# Fitting a helical minibinder to an Acinetobacter heme-binding protein

A surface that mixes exposed leucines with charged side chains and open backbone groups poses a double problem. A binder has to cover the nonpolar patches closely, and it has to offer partners to the polar groups from which it displaces water. The site considered here, on a heme-binding protein from Acinetobacter, was such a surface. All structures and binding effects below were inferred by computation, not observed in experiments.

Target sequence: MKKVIAGLTLALSMSSYSFAENVQLAKQYNLDLNTAEKLASNAEQACQQINKHLAVVVLDRGGQPLIIKRHETVGPHNALAAQKKAFTALSTKTPTTVFSQNARQNIESQNLTSFSELLLLGGGFPVLYQNEVVGAIGIAGSGGSKNDDWCAEQAIKMTFK

Starting minibinder, 93 residues: SASSAQIERIAEKAFNDMNELFGPPDGKESEELIEDPIGFARELFESAKFVHPELTDADMDDLYQRVLGKAEAAGNKFLADIIRRGYERYKAQ

The predicted pose of the binder on its target:
Amino acid sequence: MKKVIAGLTLALSMSSYSFAENVQLAKQYNLDLNTAEKLASNAEQACQQINKHLAVVVLDRGGQPLIIKRHETVGPHNALAAQKKAFTALSTKTPTTVFSQNARQNIESQNLTSFSELLLLGGGFPVLYQNEVVGAIGIAGSGGSKNDDWCAEQAIKMTFK
Amino acid sequence: SASSAQIERIAEKAFNDMNELFGPPDGKESEELIEDPIGFARELFESAKFVHPELTDADMDDLYQRVLGKAEAAGNKFLADIIRRGYERYKAQ
């Protein structure tokens, strides 16, 4: 009786492996809240070096906000602007300024600019790990999209040294 | 130059970008805080010209009038002011 129970347990384990082979699920790195907090803090520190406050949004791989932070002196519209910049970078896997350059030079990329979800202003960067997009950061309200872009790039550099 | 249909698509996108951000105003910002929305509108006109280099100066004026008209039709005086002042800055460059 005990030996039969042990043999049945092994057979059930083999059946489980068979079912897993019939359905495959993706395993992908995703940005976590702790790293999103570091990215946002580093973006604030970078913008402080140029005497600017900001709104910053960090999205996970699925485009869901992990962090939304706006300094109280930065206009409220900048939180959504930052989110749209992050989403643009996430969706295109490309910094928002680079996507604008691609849209100028390529009609297929230019057609993508018609989507309401995309905002073609500097300040959006994909967050990469091992050449895989794991999330995105977007910045608005630092005095112009060139500043936003610089603060976002520095935040990534400071976080992923 | 751009066709009327192309200018309308660009205008619709620019309006939707600004209207989403400034559509339901919850009070006026101070003059210091209004500078950022005006700058945002200027940057959207710069982006449109950059992405669509075939737009002439006349096409850009047409684009501006369409975007302003959409804001006025929506009854959003704050957005209309931002668009007008943003385009003035765009042209001054």

The binder met the target mainly through two helices. Helix 1 lay against target residues including Leu80, Lys84 and Leu119, while helix 2 ran from the target's His77 past Leu121 to Arg104. Each round made one edit to the template, meaning the best design up to that point, and the variant was compared with that template.

## 1. Phe40→Met

In helix 2 of the binder, Phe40 rested against the target's Leu119 and Leu121. The Phe40→Met variant was predicted to bind more strongly than the starting design, and it became the template.

Methionine kept the contact with Leu121 and exchanged Leu119 for the target's His77 and Ala81, while binder Leu21 picked up Leu119. The gain probably came from this wider coverage of the patch.

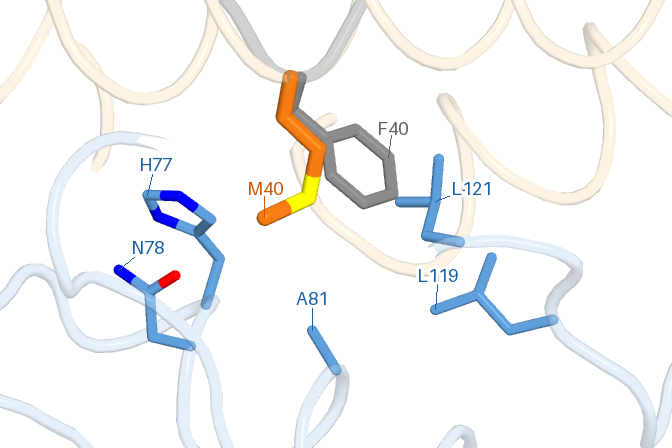
Phe40→Met, with the old side chain gray, the new one orange, and target His77, Asn78, Ala81, Leu119 and Leu121 blue. Dashes in these pictures mark polar contacts in a single prediction; some don't hold up in repeat predictions, and the text doesn't count them.

## 2. Leu33→Tyr

Binder Leu33, early in helix 2, only grazed the target's loop at Gly75 and Pro76. The computed verdict on Leu33→Tyr was beneficial, and the edit was carried forward.

Tyrosine settled against both residues. Glycine leaves the backbone exposed and proline offers a nonpolar ring, so a broad aromatic face plausibly covered them better than the shorter leucine could.

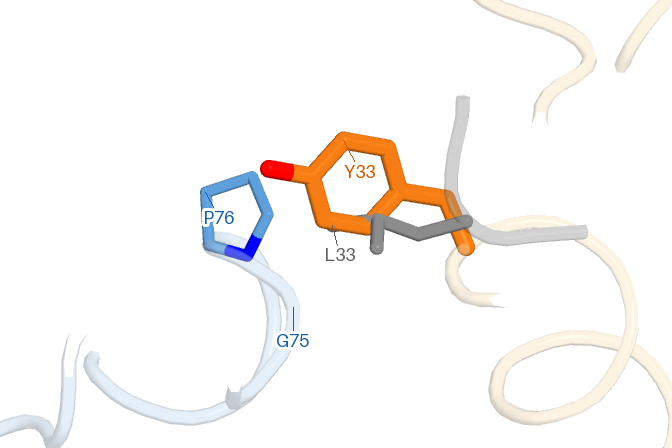
Leu33→Tyr beside target Gly75 and Pro76.

## 3. Lys13→Gln

From helix 1, binder Lys13 touched the target's Ser114 and Phe115 and hydrogen-bonded to the backbone of Leu118. Lys13→Gln yielded a binder expected to grip far less firmly than the template, which was retained.

The variant could not be placed reliably on the target, so there were no new contacts to examine. Glutamine can donate hydrogen bonds, but it may have lacked the reach or positive charge that suited this loop.

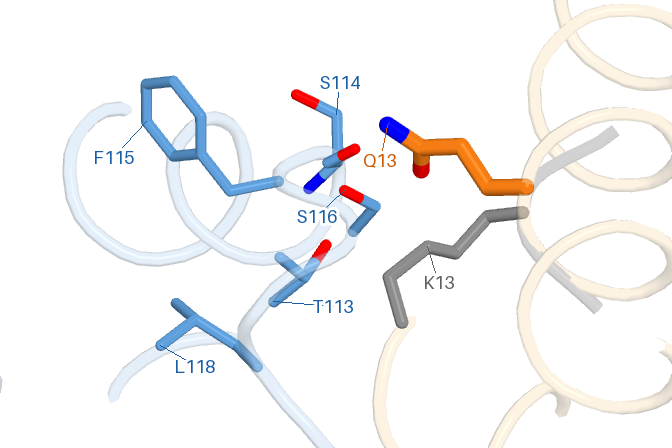
Lys13→Gln laid onto the earlier pose, near target Ser114, Phe115 and Leu118.

## 4. Leu21→Val

Binder Leu21, also in helix 1, nestled among the target's Leu80, Ala81 and Leu119. Predicted affinity after Leu21→Val was sharply reduced, and the edit was dropped.

No trustworthy arrangement of the complex emerged. Valine is nonpolar too, but it is shorter and less favorable in a helix, and it probably left a gap in this hydrophobic cluster.

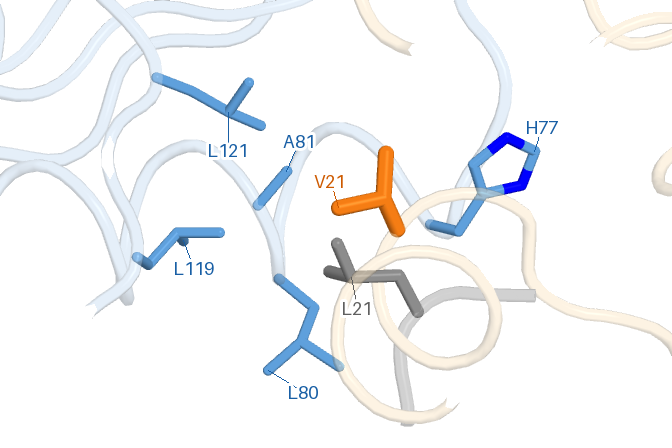
Leu21→Val among target Leu80, Ala81 and Leu119.

## 5. Lys49→Trp

Near the end of helix 2, binder Lys49 made only glancing contact with the target's Arg104. In the prediction, the Lys49→Trp variant seemed to bind about as strongly as the template, so lysine stayed.

Tryptophan likewise only brushed Arg104, although binder Val51 gained a contact with target Thr113. An indole ring can stack against arginine, but this position apparently lay too far to the side.

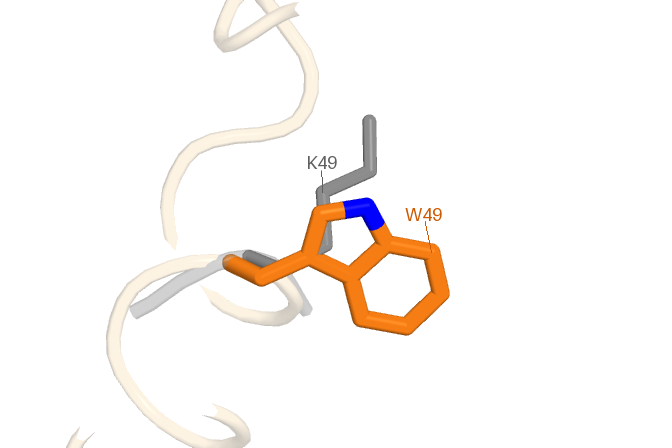
Lys49→Trp, with no target residue close enough to draw.

## 6. Glu32→Gln

Binder Glu32, in helix 2, had no persistent contact with the target. Glu32→Gln was computed to be inconsequential and was not adopted.

Glutamine found no steady partner either. Removing a negative charge presumably mattered little because the side chain took no direct part in the interface.

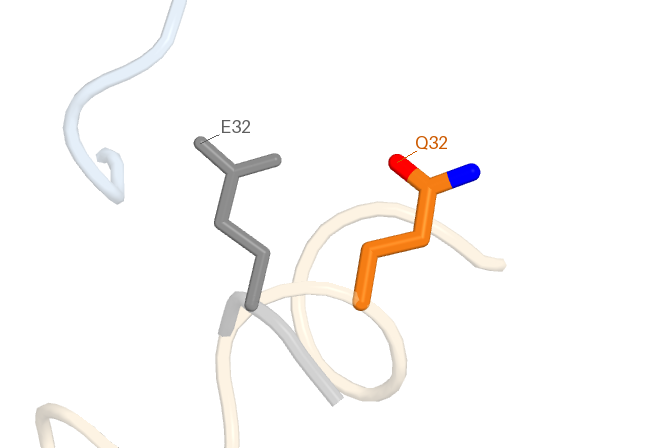
Glu32→Gln, with the old binder laid onto the new pose and no target residue near enough to show.

## 7. Glu20→Ile

Binder Glu20, in helix 1, lay against the target's Leu80 and Lys84 and formed a salt bridge with the lysine. Glu20→Ile gave a binder whose modelled grip was far weaker, and the template stood.

The variant's position on the target was uncertain. Isoleucine might suit a neighboring leucine, but it cannot pair with a charged lysine, so loss of the salt bridge was a likely cause.

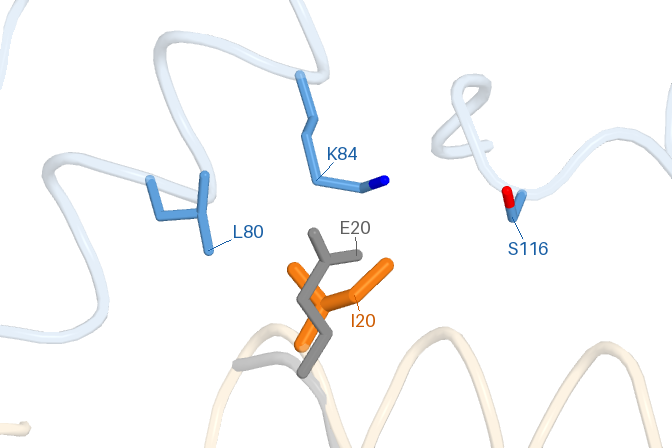
Glu20→Ile laid onto the earlier pose, with target Leu80, Lys84 and Ser116.

## 8. Leu44→Arg

In helix 2, binder Leu44 made a nonpolar contact with the target's Leu121. Expected affinity after Leu44→Arg fell steeply, and leucine was kept.

The calculation settled on no dependable binding mode. Arginine probably brought a large, strongly hydrated charge against a hydrophobic surface that could not compensate for the lost water.

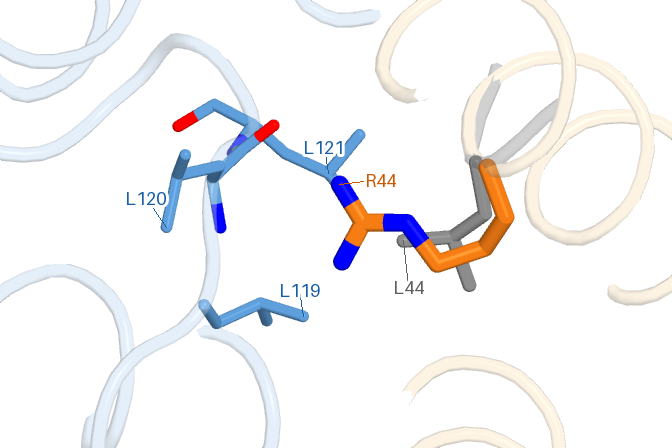
Leu44→Arg laid onto the earlier pose, beside target Leu119, Leu120 and Leu121.

## 9. Leu21→Trp

This round returned to binder Leu21 and its contacts with target Leu80, Ala81 and Leu119. The Leu21→Trp variant was predicted to bind far less strongly than the template and was discarded.

It had no reliable placement, perhaps because the indole was too large for the space. Together with valine, this suggested that hydrophobicity alone was insufficient and that the cluster called for leucine's size and shape.

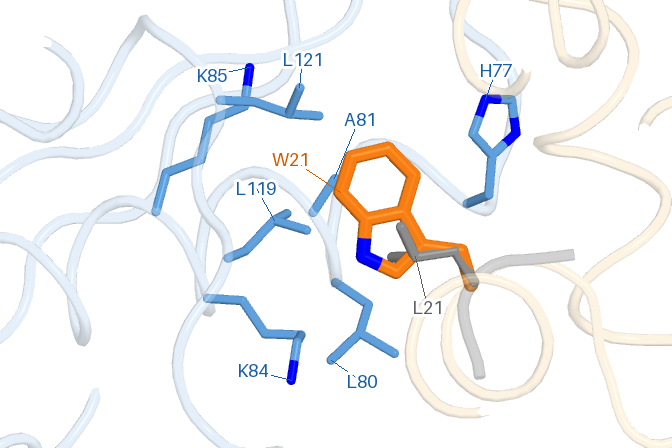
Leu21→Trp laid onto the earlier pose, amid target Leu80, Ala81, Lys84 and Leu119.

## 10. Glu43→Gln

Binder Glu43, in helix 2, sat against the target's Ser145 and hydrogen-bonded to its side chain and backbone. The computed verdict on Glu43→Gln was strongly detrimental, leaving the template unchanged.

No convincing complex was obtained. Glutamine preserves the shape but removes the charge and replaces an accepting oxygen with a donor group. The serine's hydroxyl and backbone amide probably favored a full carboxylate.

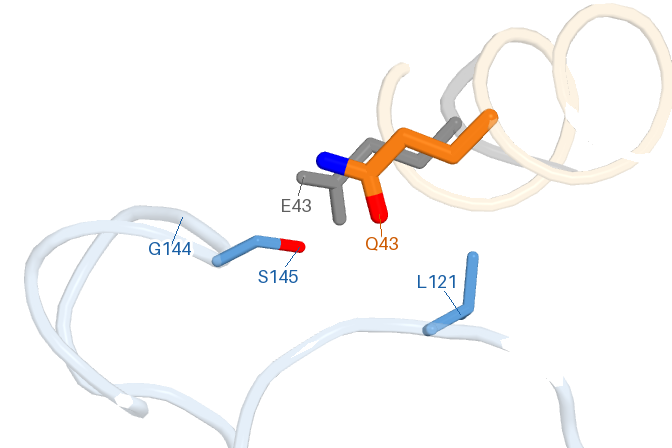
Glu43→Gln near target Leu121, Gly144 and Ser145.

## 11. Phe22→Tyr

Binder Phe22, in helix 1, leaned on the target's His77. Phe22→Tyr yielded a binder predicted to hold less firmly than the template, so phenylalanine remained.

Tyrosine still touched His77, but binder Met40 lost its contact with that histidine, while binder Val51 gained one with target Gln110. The added hydroxyl may have disturbed the shared packing around His77.

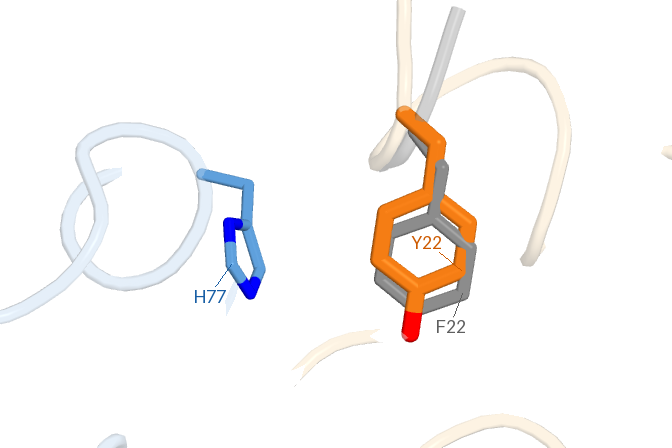
Phe22→Tyr next to target His77.

## 12. Pro37→Met

Binder Pro37 met the same target residue, His77, from helix 2. Modelled affinity after Pro37→Met improved, and this variant became the template.

Methionine maintained the histidine contact. One helical turn away, binder Tyr33 gained a hydrogen bond to the backbone of target Glu72 and a contact with Val74. Replacing the rigid proline may have let the helix adjust, so that much of the benefit arose at a neighboring residue.

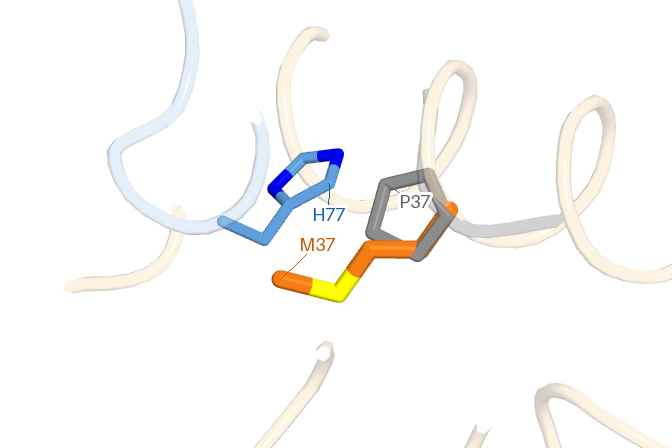
Pro37→Met next to target His77.

## 13. Lys49→Arg

Binder Lys49 still only skimmed the target's Arg104. The Lys49→Arg variant was expected to bind about as strongly as the template and was not carried forward.

Arginine made the same marginal contact. Since neither an aromatic ring nor another cation changed the outcome, this position appeared to contribute little.

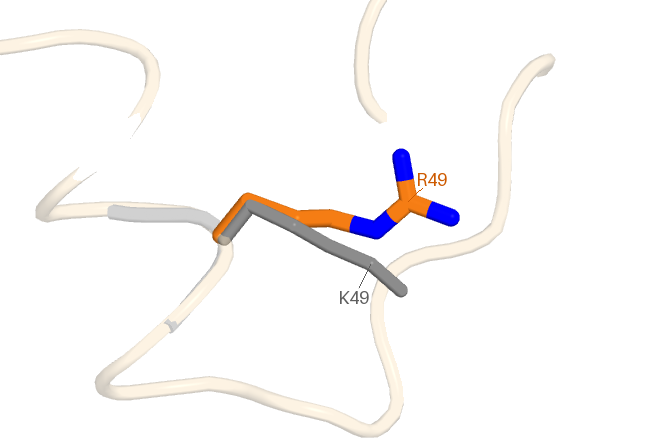
Lys49→Arg, with no target residue within drawing distance.

## 14. Met40→Tyr

Binder Met40, introduced in round 1, touched the target's His77, Ala81 and Leu121. The predicted effect of Met40→Tyr was inconsequential, and methionine stayed.

Tyrosine preserved those contacts and added a hydrogen bond to target Asn78, which may only have repaid the cost of removing water from its hydroxyl. A ring was evidently acceptable here. What methionine and tyrosine shared, and the original phenylalanine lacked, was contact with His77 and Ala81.

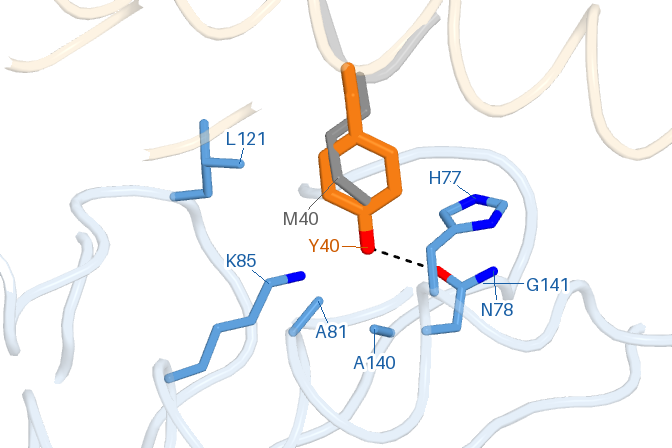
Met40→Tyr among target His77, Asn78, Ala81 and Leu121.

## 15. Glu43→His

Binder Glu43 now lay against the target's Gly144 as well as Ser145, and it retained its hydrogen bonds to the serine. Glu43→His produced a binder computed to grip less firmly, and the edit was rejected.

Histidine made only faint contact with target Leu121 and Gly144, and the bonds to Ser145 disappeared. This again pointed to a need for the carboxylate, although the contacts did not explain why histidine cost less than glutamine had.

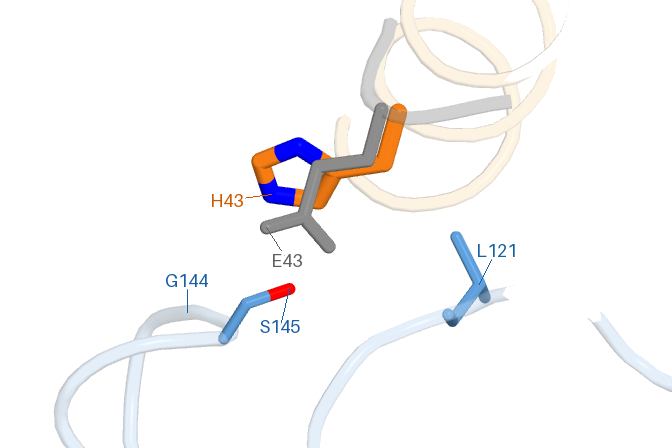
Glu43→His near target Leu121, Gly144 and Ser145.

## 16. Leu44→Gln

Binder Leu44 still rested on the target's Leu121. Predicted affinity after Leu44→Gln was reduced, so the template was kept.

Glutamine merely grazed target Leu119 and Leu121, and binder Met40 lost contact with target Ala81. Both polar replacements at position 44 thus suggested a preference for a nonpolar side chain, with the neutral one less disruptive than arginine.

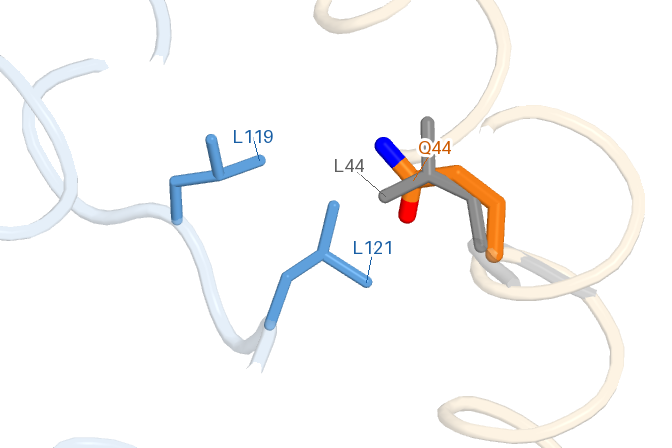
Leu44→Gln beside target Leu119 and Leu121.

## 17. Asp36→Leu

In helix 2, binder Asp36 touched the target's His77 and hydrogen-bonded to both His77 and Asn78. The Asp36→Leu variant was modelled as binding far less strongly than the template and was set aside.

Its bound position could not be established. Leucine branches much as aspartate does, but its side chain forms no hydrogen bonds, so it probably left these polar target groups without a partner.

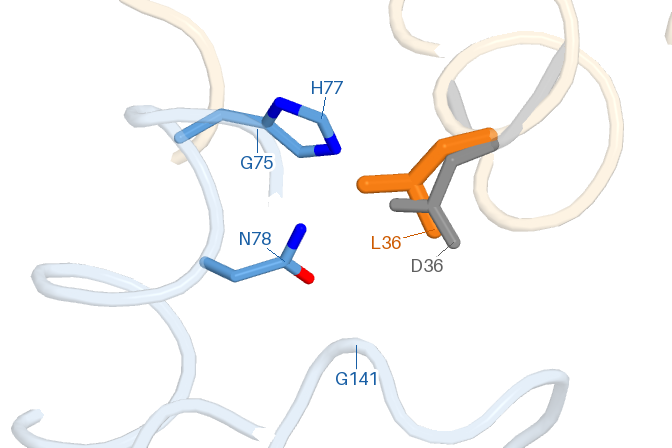
Asp36→Leu laid onto the earlier pose, with target Gly75, His77, Asn78 and Gly141.

## 18. Glu35→Asp

Binder Glu35, in helix 2, made no lasting contact with the target. The computed verdict on Glu35→Asp was neutral, and glutamate was retained.

Aspartate also stayed clear of steady contact. Shortening a side chain outside the interface, while preserving its charge, presumably changed little that the target encountered.

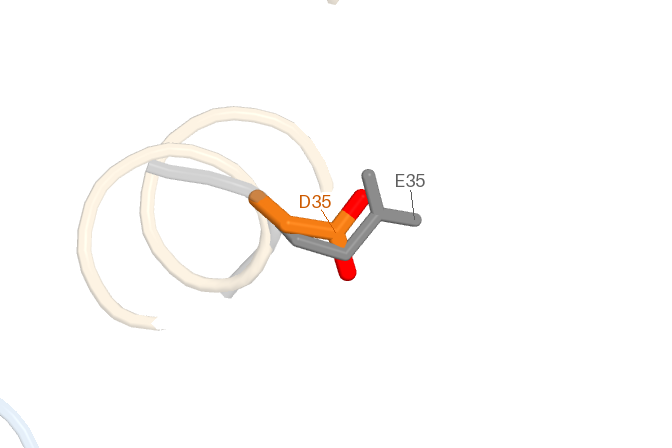
Glu35→Asp, with no target residue near enough to appear.

## What the target wanted from a binder

The best design was the template from round 12, which combined Phe40→Met, Leu33→Tyr and Pro37→Met. It was predicted to bind far better than the starting design, and its interface was modelled with confidence.

Final sequence: SASSAQIERIAEKAFNDMNELFGPPDGKESEEYIEDMIGMARELFESAKFVHPELTDADMDDLYQRVLGKAEAAGNKFLADIIRRGYERYKAQ

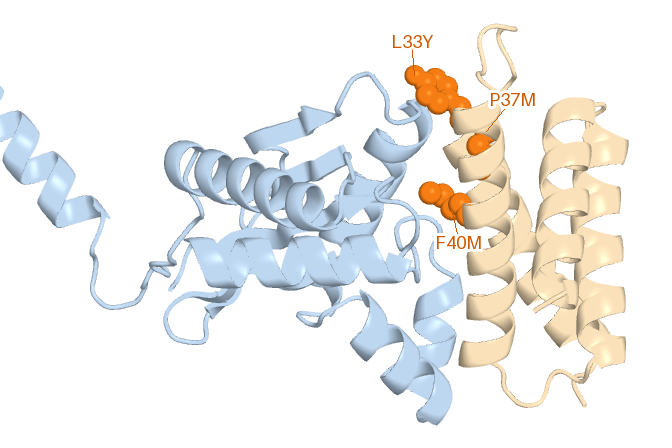
The final complex, with the target pale blue, the binder pale orange and the side chains that differ from the start as orange spheres.

The predictions favored a closely fitted nonpolar center. Binder Leu21 and Leu44 covered the target's leucines, and position 40 did best with methionine or tyrosine reaching target His77 and Ala81. Binder Phe22 and Met37 flanked that histidine, while Tyr33 extended the interface along the target loop from Glu72 to Pro76.

Around this center, the predictions favored charged side chains with specific partners: binder Lys13 for the backbone of target Leu118, binder Glu20 for target Lys84, binder Asp36 for target His77 and Asn78, and binder Glu43 for target Ser145. The binder's Ser47 and its stretch from Phe50 to Pro53 also made contacts, but these were never edited and their preferences remained unknown.

The changes to avoid, by these predictions, were replacing those charged anchors, shrinking or enlarging binder Leu21, making position 44 polar, and adding a hydroxyl to Phe22. Edits at the peripheral binder positions 32, 35 and 49 made little difference. Every predicted gain came with added contact from helix 2 near the target's His77, while the polar anchors stayed in place.